Side-chain substitutions in a minibinder against an Activator of Hsp90 ATPase homologue

The target is the Activator of Hsp90 ATPase homologue 1/2-like C-terminal domain-containing protein from Bacteroidota.

Target sequence: MYKPLNINKKDIVIEAQMLVRRPVADVFTAFIDPEITRHFWFTSGSSILEKGKTVVWTWEMYGVSAEVEVLDILTNEKISVLWGEPRTHIDFLFRPVSPASTYVQIRNYGFEVLEDEQLISFLTDSTGGFTTVVDGLKVYMEQGINPGLIADKFPAGH

Starting binder sequence: DEDREMEERMRERLEEFERRAKDPAYRERVRERLRRRGLSEEEGVSVIAFDMLRSFGAFPGPLSPGQRRVLEEMRRAARRLVREIR

Here is the predicted structure of the unmutated complex.
Amino acid sequence: MYKPLNINKKDIVIEAQMLVRRPVADVFTAFIDPEITRHFWFTSGSSILEKGKTVVWTWEMYGVSAEVEVLDILTNEKISVLWGEPRTHIDFLFRPVSPASTYVQIRNYGFEVLEDEQLISFLTDSTGGFTTVVDGLKVYMEQGINPGLIADKFPAGH
Amino acid sequence: DEDREMEERMRERLEEFERRAKDPAYRERVRERLRRRGLSEEEGVSVIAFDMLRSFGAFPGPLSPGQRRVLEEMRRAARRLVREIR
């Protein structure tokens, strides 16, 4: 009989962060409005984010969709959602560093809902994925282009 | 080689899903999710397939042909579950 993992899953937080040289209102809005988010993350969103609503984010090229329940929105400061199944938390945090720059942090947590067998692969994949999101955000917001970071970052995998 | 390693990781996720899909507790959670959200068969397939792949995070760009085939297998497995529990 094997021993359960020797970690407290509710204490685990995945973090990805990036300085984006744009005003906080612009960076915040990039996550609220799927017409902006689609340039660096999913390809279609069912509506803008609103507290208490569930939206659907779709990666159309793959035919897959995430259900996202919006728990809270603090304008220019924080967006909190539940996503996936089993559902985990994502917090999007925005801190102005200057009038023209914003420190963005994405935090994923709530892993106590995962089976122990799922945990390690979820943590590794989630870390890589959210890092790619903030990288794409920076390039899109600062350069006005979709740089293909997702497609080109790992052309043969990791 | 890295495409092959990613393809192998995807196959491991599919195998894990197929084991979970036999678990009555998991099947009941999926049934309730589909009912509560009023999801169509295709919508259910899409969200379940996401759950197998969501650990890509940002979802990489175009998949290799081998990876695309595994994604199609994932969607097929999700469809089998959705049809069985409806």

None of these binders has been made or tested, and all structures and effects on binding are computed predictions.

Variant 1. Here E2→R + R54→F is examined against the starting design, the first baseline. Predicted binding is essentially unaffected. Binder position 2, in helix 1, makes no lasting contact with either charge. In helix 3, R54 hydrogen-bonds to the backbone of target W83 and P86 and rests against target F122. Phenylalanine cannot form these bonds, but its ring lies against target W83, G84 and F122, so added packing may offset the lost polar contacts. Neither substitution is kept.

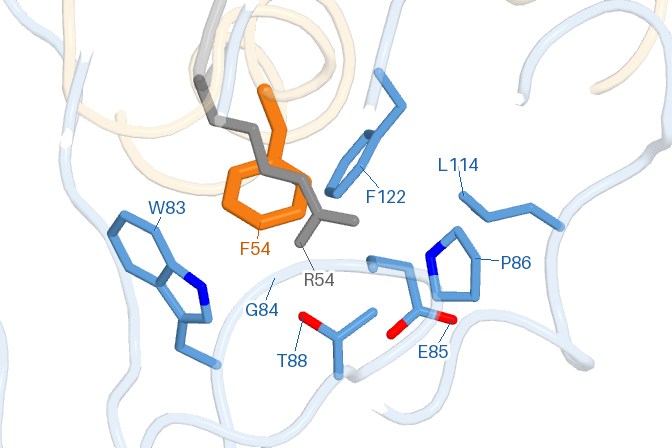
R54→F is shown with the old side chain in gray, the new one in orange, and target residues, including W83, G84, P86 and F122, in blue. The close-ups each come from a single predicted structure, whose polar contacts are dashed; some don't hold up in repeat predictions, and the text doesn't count them.

Variant 2. With F50→I + G61→M introduced, the predicted affinity falls sharply. Binder F50, in helix 3, sits against target W59, V64, S65, A66 and W83, whereas the loop residue G61 only grazes target Y62 and A151. The variant cannot be placed reliably on the target, so its contacts are unknown. Isoleucine is probably a poor replacement for a flat ring that reaches both tryptophans, although losing a flexible loop glycine could also contribute. The baseline stands.

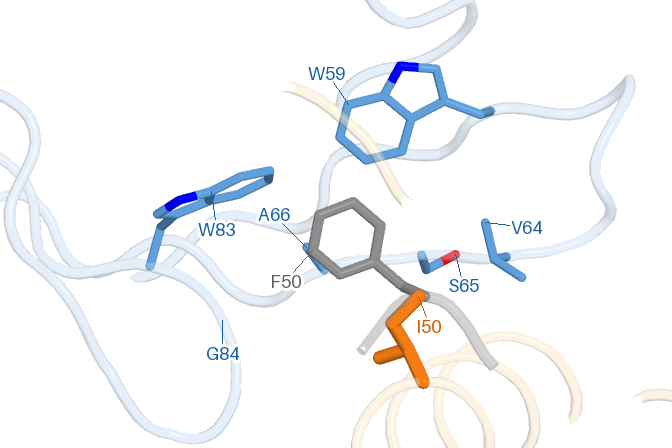
The site of F50→I is shown with target W59, V64, S65, A66 and W83.

Variant 3. Grafting S55→G + F56→L onto the baseline leaves its modelled grip about the same. Both positions lie in binder helix 3, near target D125. S55 rests against this aspartate, while glycine, lacking a side chain, only brushes it. Position 56 makes marginal contact as either phenylalanine or leucine. Neither the hydroxyl nor the ring appears to add much in this setting, and the pair is not carried forward.

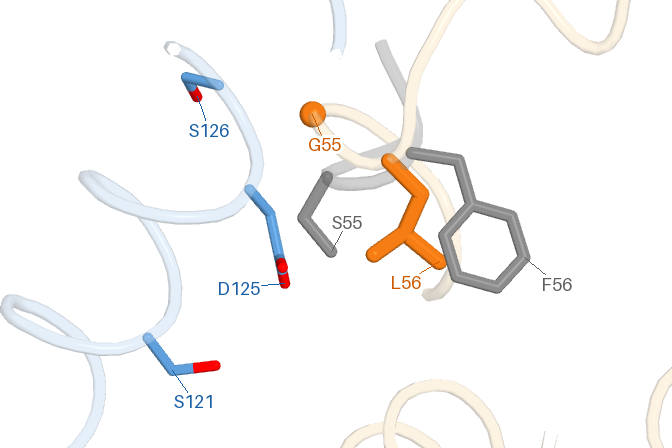
S55→G + F56→L is shown beside target S121, D125 and S126.

Variant 4. R20→K + R75→E is predicted to weaken binding. Binder R20, in helix 1, only just reaches target Q118, and lysine preserves its charge. R75, in helix 4, lies against target G63 and hydrogen-bonds to its backbone. No dependable binding geometry emerges for the variant. The charge reversal is the likelier cause, since glutamate is shorter than arginine and cannot donate a hydrogen bond to a backbone carbonyl, but its effect is not isolated. Both substitutions are dropped.

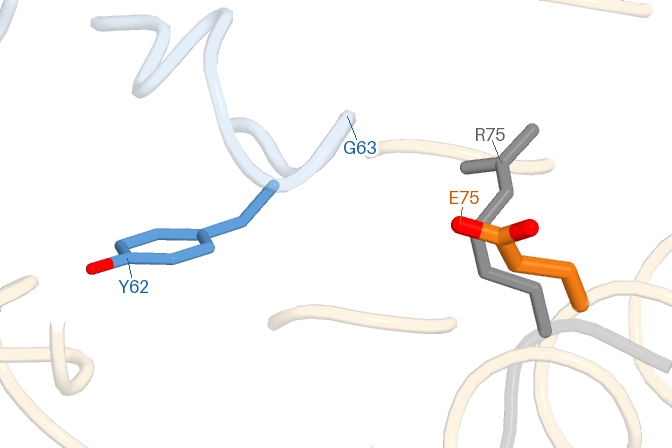
The site of R75→E is shown with target Y62 and G63.

Variant 5. The binder with F59→N + P60→L is a stronger predicted hit than the baseline. At the end of binder helix 3, F59 contacts target W59 and Y62, and P60 contacts target I150. Afterwards N59 lies against target D125, and L60 has no persistent partner. Giving up hydrophobic contacts does not obviously explain a gain. A small polar amide may suit the surroundings of the aspartate, or removing proline may let the helix end settle differently. The pair is kept, and this variant becomes the baseline.

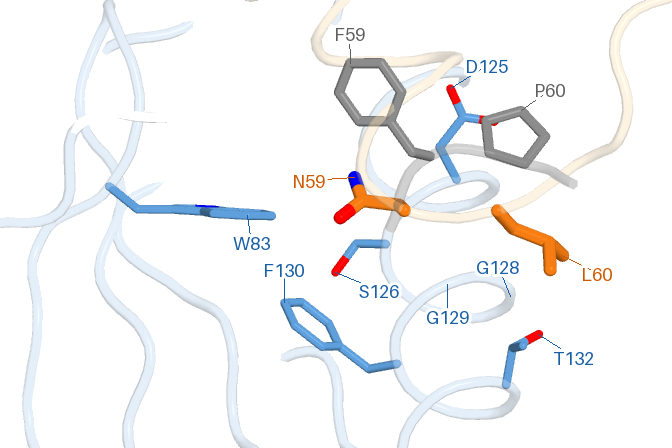
F59→N + P60→L is shown near target D125, G128, G129 and T132, with the old binder superimposed on the new pose.

Variant 6. Here R54→W + R75→N is examined. Predicted binding is diminished. In the current baseline, binder R54 hydrogen-bonds to target T88 and the P86 backbone. Tryptophan keeps the contact with target F122 and adds Q118 and S121, but makes neither bond. The short N75 loses the bond to target G63 and only skims that residue and Y62. Binder S46 gains packing against target S65, yet the added contacts apparently do not repay hydrogen bonds lost at both sites. The baseline is retained.

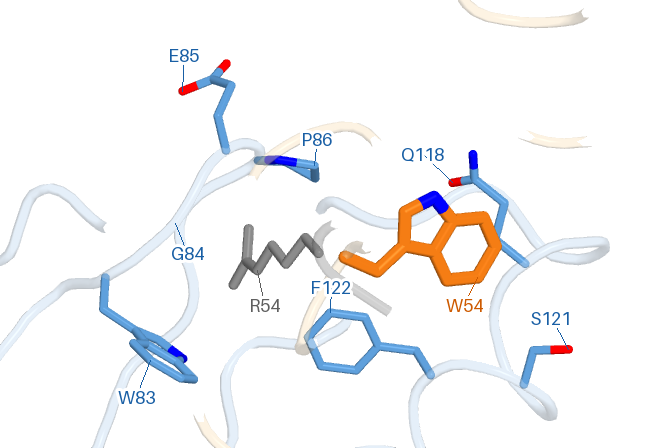
R54→W is shown among target W83, P86, Q118, S121 and F122.

Variant 7. With N59→V + P62→I introduced, the computed affinity falls. Binder position 59 leaves target D125 for W59 and I150. In the following loop, P62 rests on target K153, whereas I62 contacts target A151, F154, P155 and A156 and uses its backbone to hydrogen-bond to Y62 and F154. Binder R37, in helix 2, stops packing against target E67. With so much new contact, the decline has no clear structural explanation, though it fits a preference for a polar residue at position 59. Neither substitution is adopted.

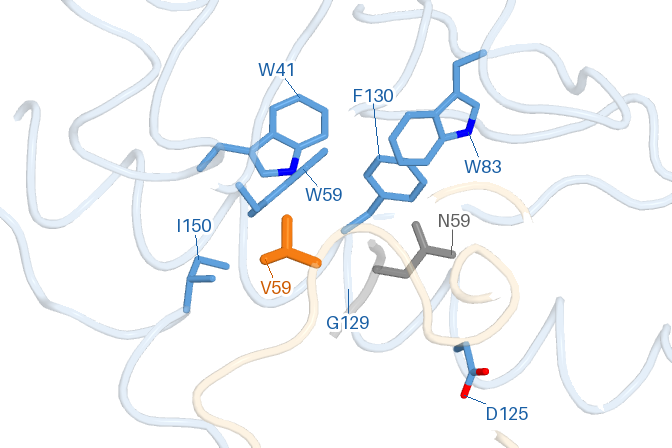
N59→V is shown with target W59, D125, G129 and I150.

Variant 8. Grafting D51→K + P62→W onto the baseline greatly loosens its predicted grip. Binder D51, in helix 3, lies against target E85. Lysine might be expected to pair with that glutamate, but it hardly makes contact. W62 meets target F154 in place of K153, and the whole binder shifts, bringing its S46, R68 and L71 against target S65, Y62 and V64, respectively. Either the lost aspartate or the bulky loop residue could be responsible. Opposite charges placed near each other do not guarantee a salt bridge. The baseline is unchanged.

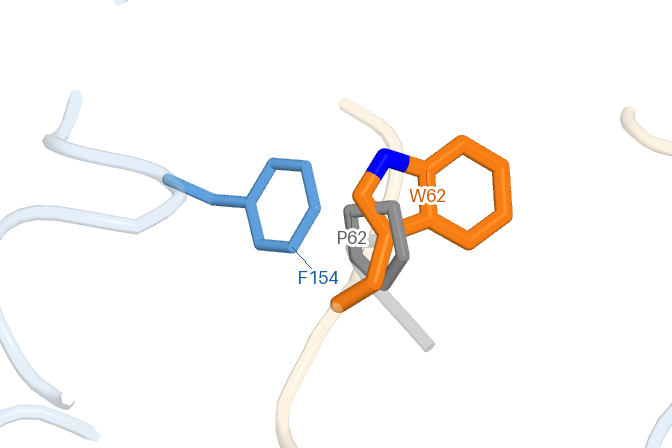
P62→W is shown beside target F154, with the old binder overlaid on the new pose.

Variant 9. R9→V + F50→S is predicted to weaken binding severely. Binder R9, in helix 1, has no stable target contact in this baseline, while F50 still spans target W59, V64, S65, A66 and W83. The variant has no well-defined position on the target. A small polar serine would leave much of this patch uncovered, and the similar result with isoleucine points to the ring as important, although each came with a second substitution. The pair is discarded.

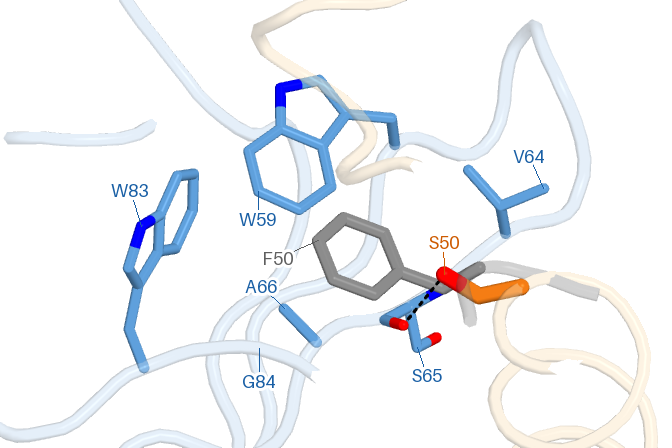
The site of F50→S is shown with target W59, V64, A66, W83 and G84.

Variant 10. The binder with S55→N + R75→Q is a weaker predicted hit than the baseline. Binder S55 now contacts target F122, and asparagine exchanges this for D125 and S126. Q75 hydrogen-bonds to the backbone of target Y62 instead of G63. Elsewhere, binder R13 gains a hydrogen bond to target S121 and a salt bridge with D125, and binder D51 bonds to the target E85 backbone. Exposed polar contacts compete with water, so these gains may be worth less than the lost contacts with F122 and G63. The baseline stays.

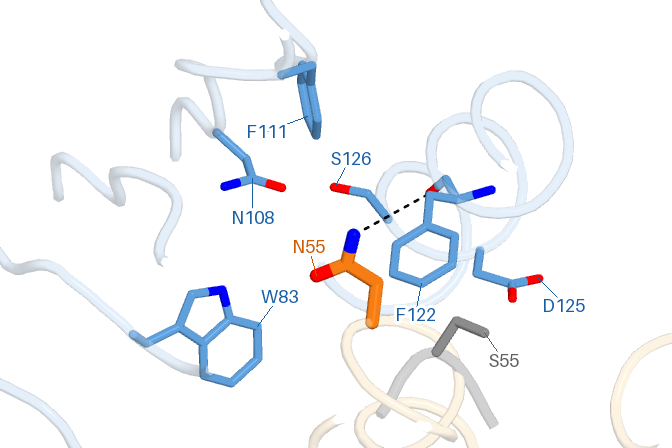
S55→N is shown near target F122, D125 and S126, with the old binder superimposed on the new pose.

Variant 11. Here F50→W + F56→E is examined. Modelled binding is diminished. Binder W50 touches the same target residues as F50, but the binder moves, and its D51 ends up close to the like charge of target E85. Binder F56 rests on target D125 in this baseline, a contact that E56 nearly loses. The larger ring may fit only by displacing the helix, and the glutamate may be repelled by the aspartate. These effects cannot be separated, and neither substitution is kept.

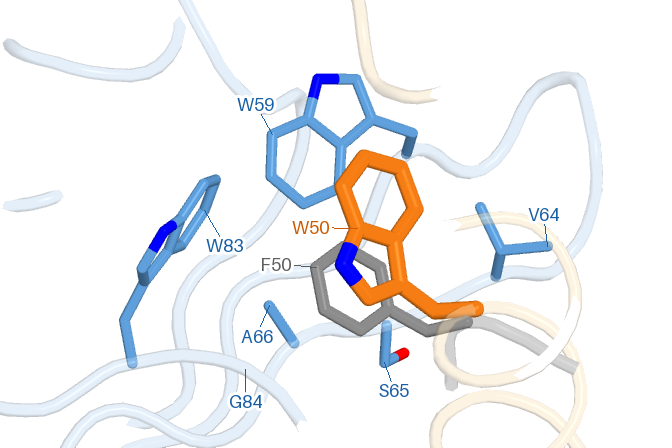
F50→W is shown against target W59, V64, S65, A66 and W83.

Variant 12. With S46→R + R75→M introduced, the expected affinity drops steeply. Binder S46, in helix 3, sits close against a target strand, where it hydrogen-bonds to the G63 backbone, touches V64 and forms a backbone-to-backbone bond with S65. Binder R75 also bonds to target G63. The variant yields no trustworthy bound arrangement. Arginine may be too large for so close an approach, and methionine cannot replace the hydrogen bond of R75, so both links to G63 are probably lost. The baseline is retained.

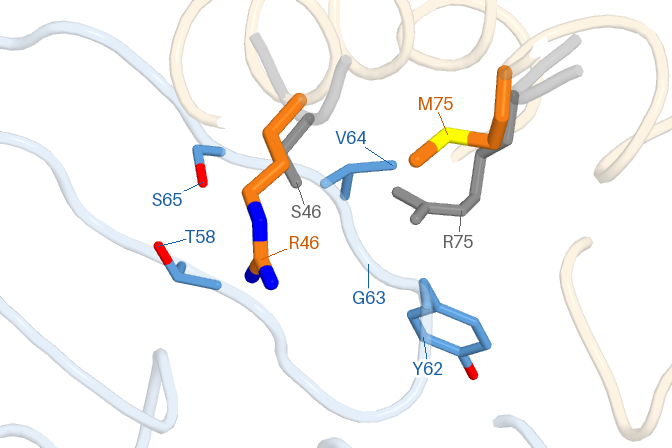
The sites of S46→R + R75→M are shown with target Y62, G63, V64 and S65.

Variant 13. Grafting S55→P + G57→V onto the baseline greatly improves its predicted grip. Both positions are in binder helix 3. P55 keeps the contact with target F122, now through a nonpolar ring. G57 has no regular partner, whereas V57 reaches target W59 and Y62. In addition, binder L53 meets target Y62, binder N59 meets target G128, and binder D51 hydrogen-bonds to the target E85 backbone. Valine plausibly covers aromatic surface that glycine leaves open. Proline usually disrupts a helix, but here it may favor a useful local shape. The gain belongs to the pair, which is carried into the new baseline.

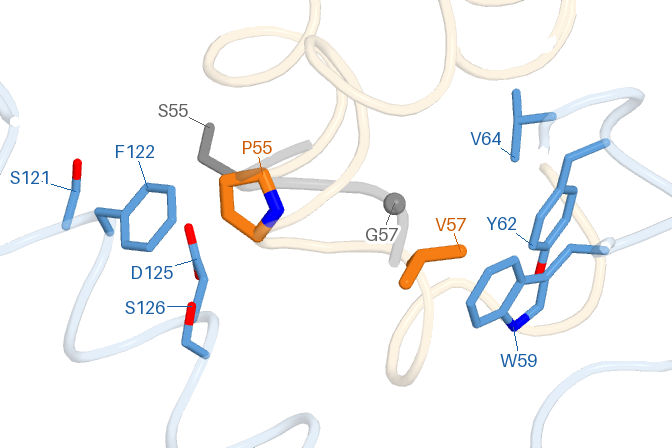
S55→P + G57→V is shown with target W59, Y62, F122 and D125.

Variant 14. V47→F + R54→F is predicted to weaken binding greatly. In binder helix 3, F47 keeps the contacts of valine with target S65 and E67 and adds V56 and A66. F54 lies against target W83, G84 and F122 but forfeits the arginine's hydrogen bonds to T88 and to the W83 and P86 backbone. Binder F50 and L53 also lose contact with target G84 and Y62, respectively, and binder D51 loses its bond to target E85. Because R54→F is tolerated in variant 1, it cannot simply take the blame. F47 may wedge the helix away, or arginine may matter more in this baseline. Both substitutions are dropped.

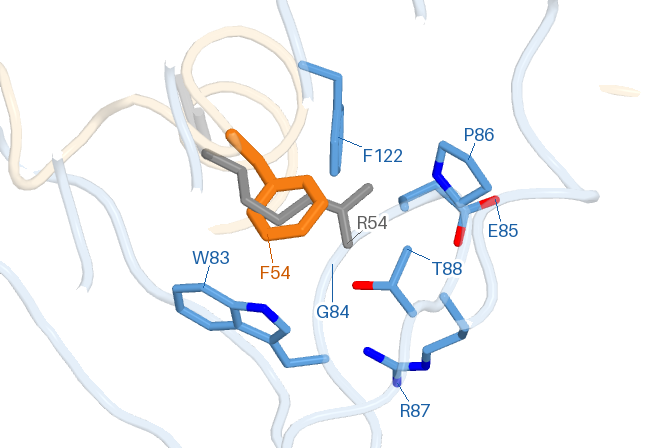
R54→F is shown among target W83, G84, P86, T88 and F122.

Variant 15. The binder with L39→V + L71→F is a far weaker predicted hit than the baseline. Binder L39, in a loop, has a glancing contact with target E67 that valine does not sustain. Position 71, in helix 4, touches target Y62 as either leucine or phenylalanine. Binder R29 gains a salt bridge with target E85 and binder R33 gains packing against target E67, while binder L53 loses target V64. These modest changes do not account for so large a decline, though both leucines may help to pack the binder's own helices. The baseline stands.

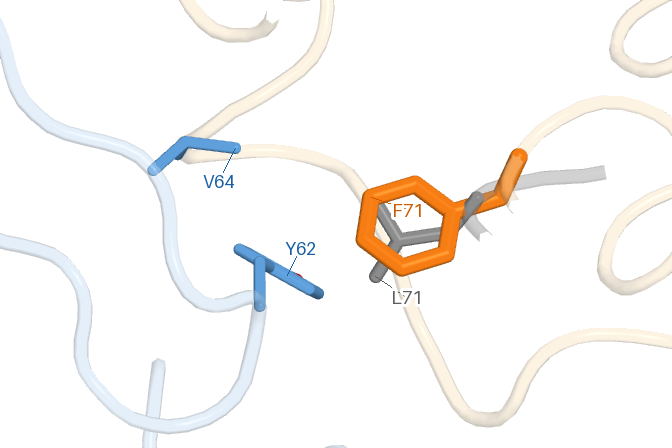
L71→F is shown beside target Y62 and V64.

The best design overall is variant 13, which carries S55→P + G57→V + F59→N + P60→L. It is predicted to bind far better than the starting design, and its interface is modelled with confidence.

Final binder sequence: DEDREMEERMRERLEEFERRAKDPAYRERVRERLRRRGLSEEEGVSVIAFDMLRPFVANLGPLSPGQRRVLEEMRRAARRLVREIR

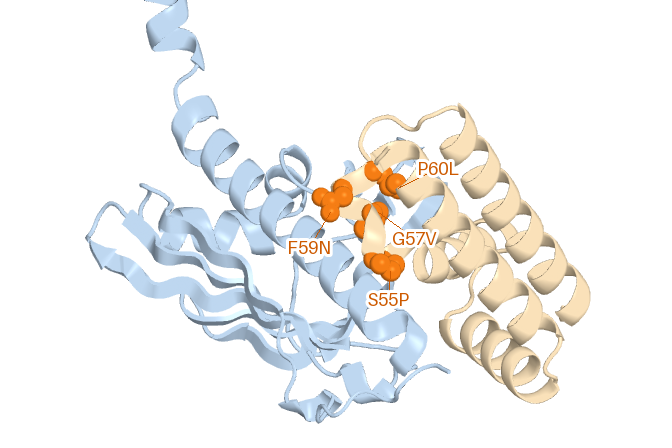
The final complex is shown with the target in pale blue, the binder in pale orange, and the side chains that differ from the start as orange spheres.

The predictions favor an interface carried by binder helix 3, with a nonpolar center. Phenylalanine at position 50 contacts target W59, W83 and the strand from V64 to A66, with the compact V47 alongside. Aliphatic binder residues L53, V57, L60, L63 and L71 gather around target Y62, and P55 meets target F122. The predicted gains come from P55 with V57 and from N59 with L60, so the evidence supports these as pairs.

Around this center, the predictions favor polar side chains that bond to the target backbone: a small serine at 46 and a long arginine at 75 for target G63, aspartate at 51 for E85, and asparagine at 59 for D125. Arginine at 54 does the same for target W83 and P86, although phenylalanine is tolerated there in the starting design. Binder R33 and R37 form salt bridges with target E67, and binder R9 with target D125, but their individual worth is untested.

The predictions disfavor variants that replace F50 with a smaller or larger residue, replace R75 or P62, add bulk at 46, 47 or 71, reverse the charge at 51, or place an acid at 56 near target D125. Each of these cautions rests on paired substitutions. Several such variants gain contacts and still lose predicted affinity, which suggests that a new contact is most useful when it preserves the existing packing and the hydrogen bonds to the target backbone.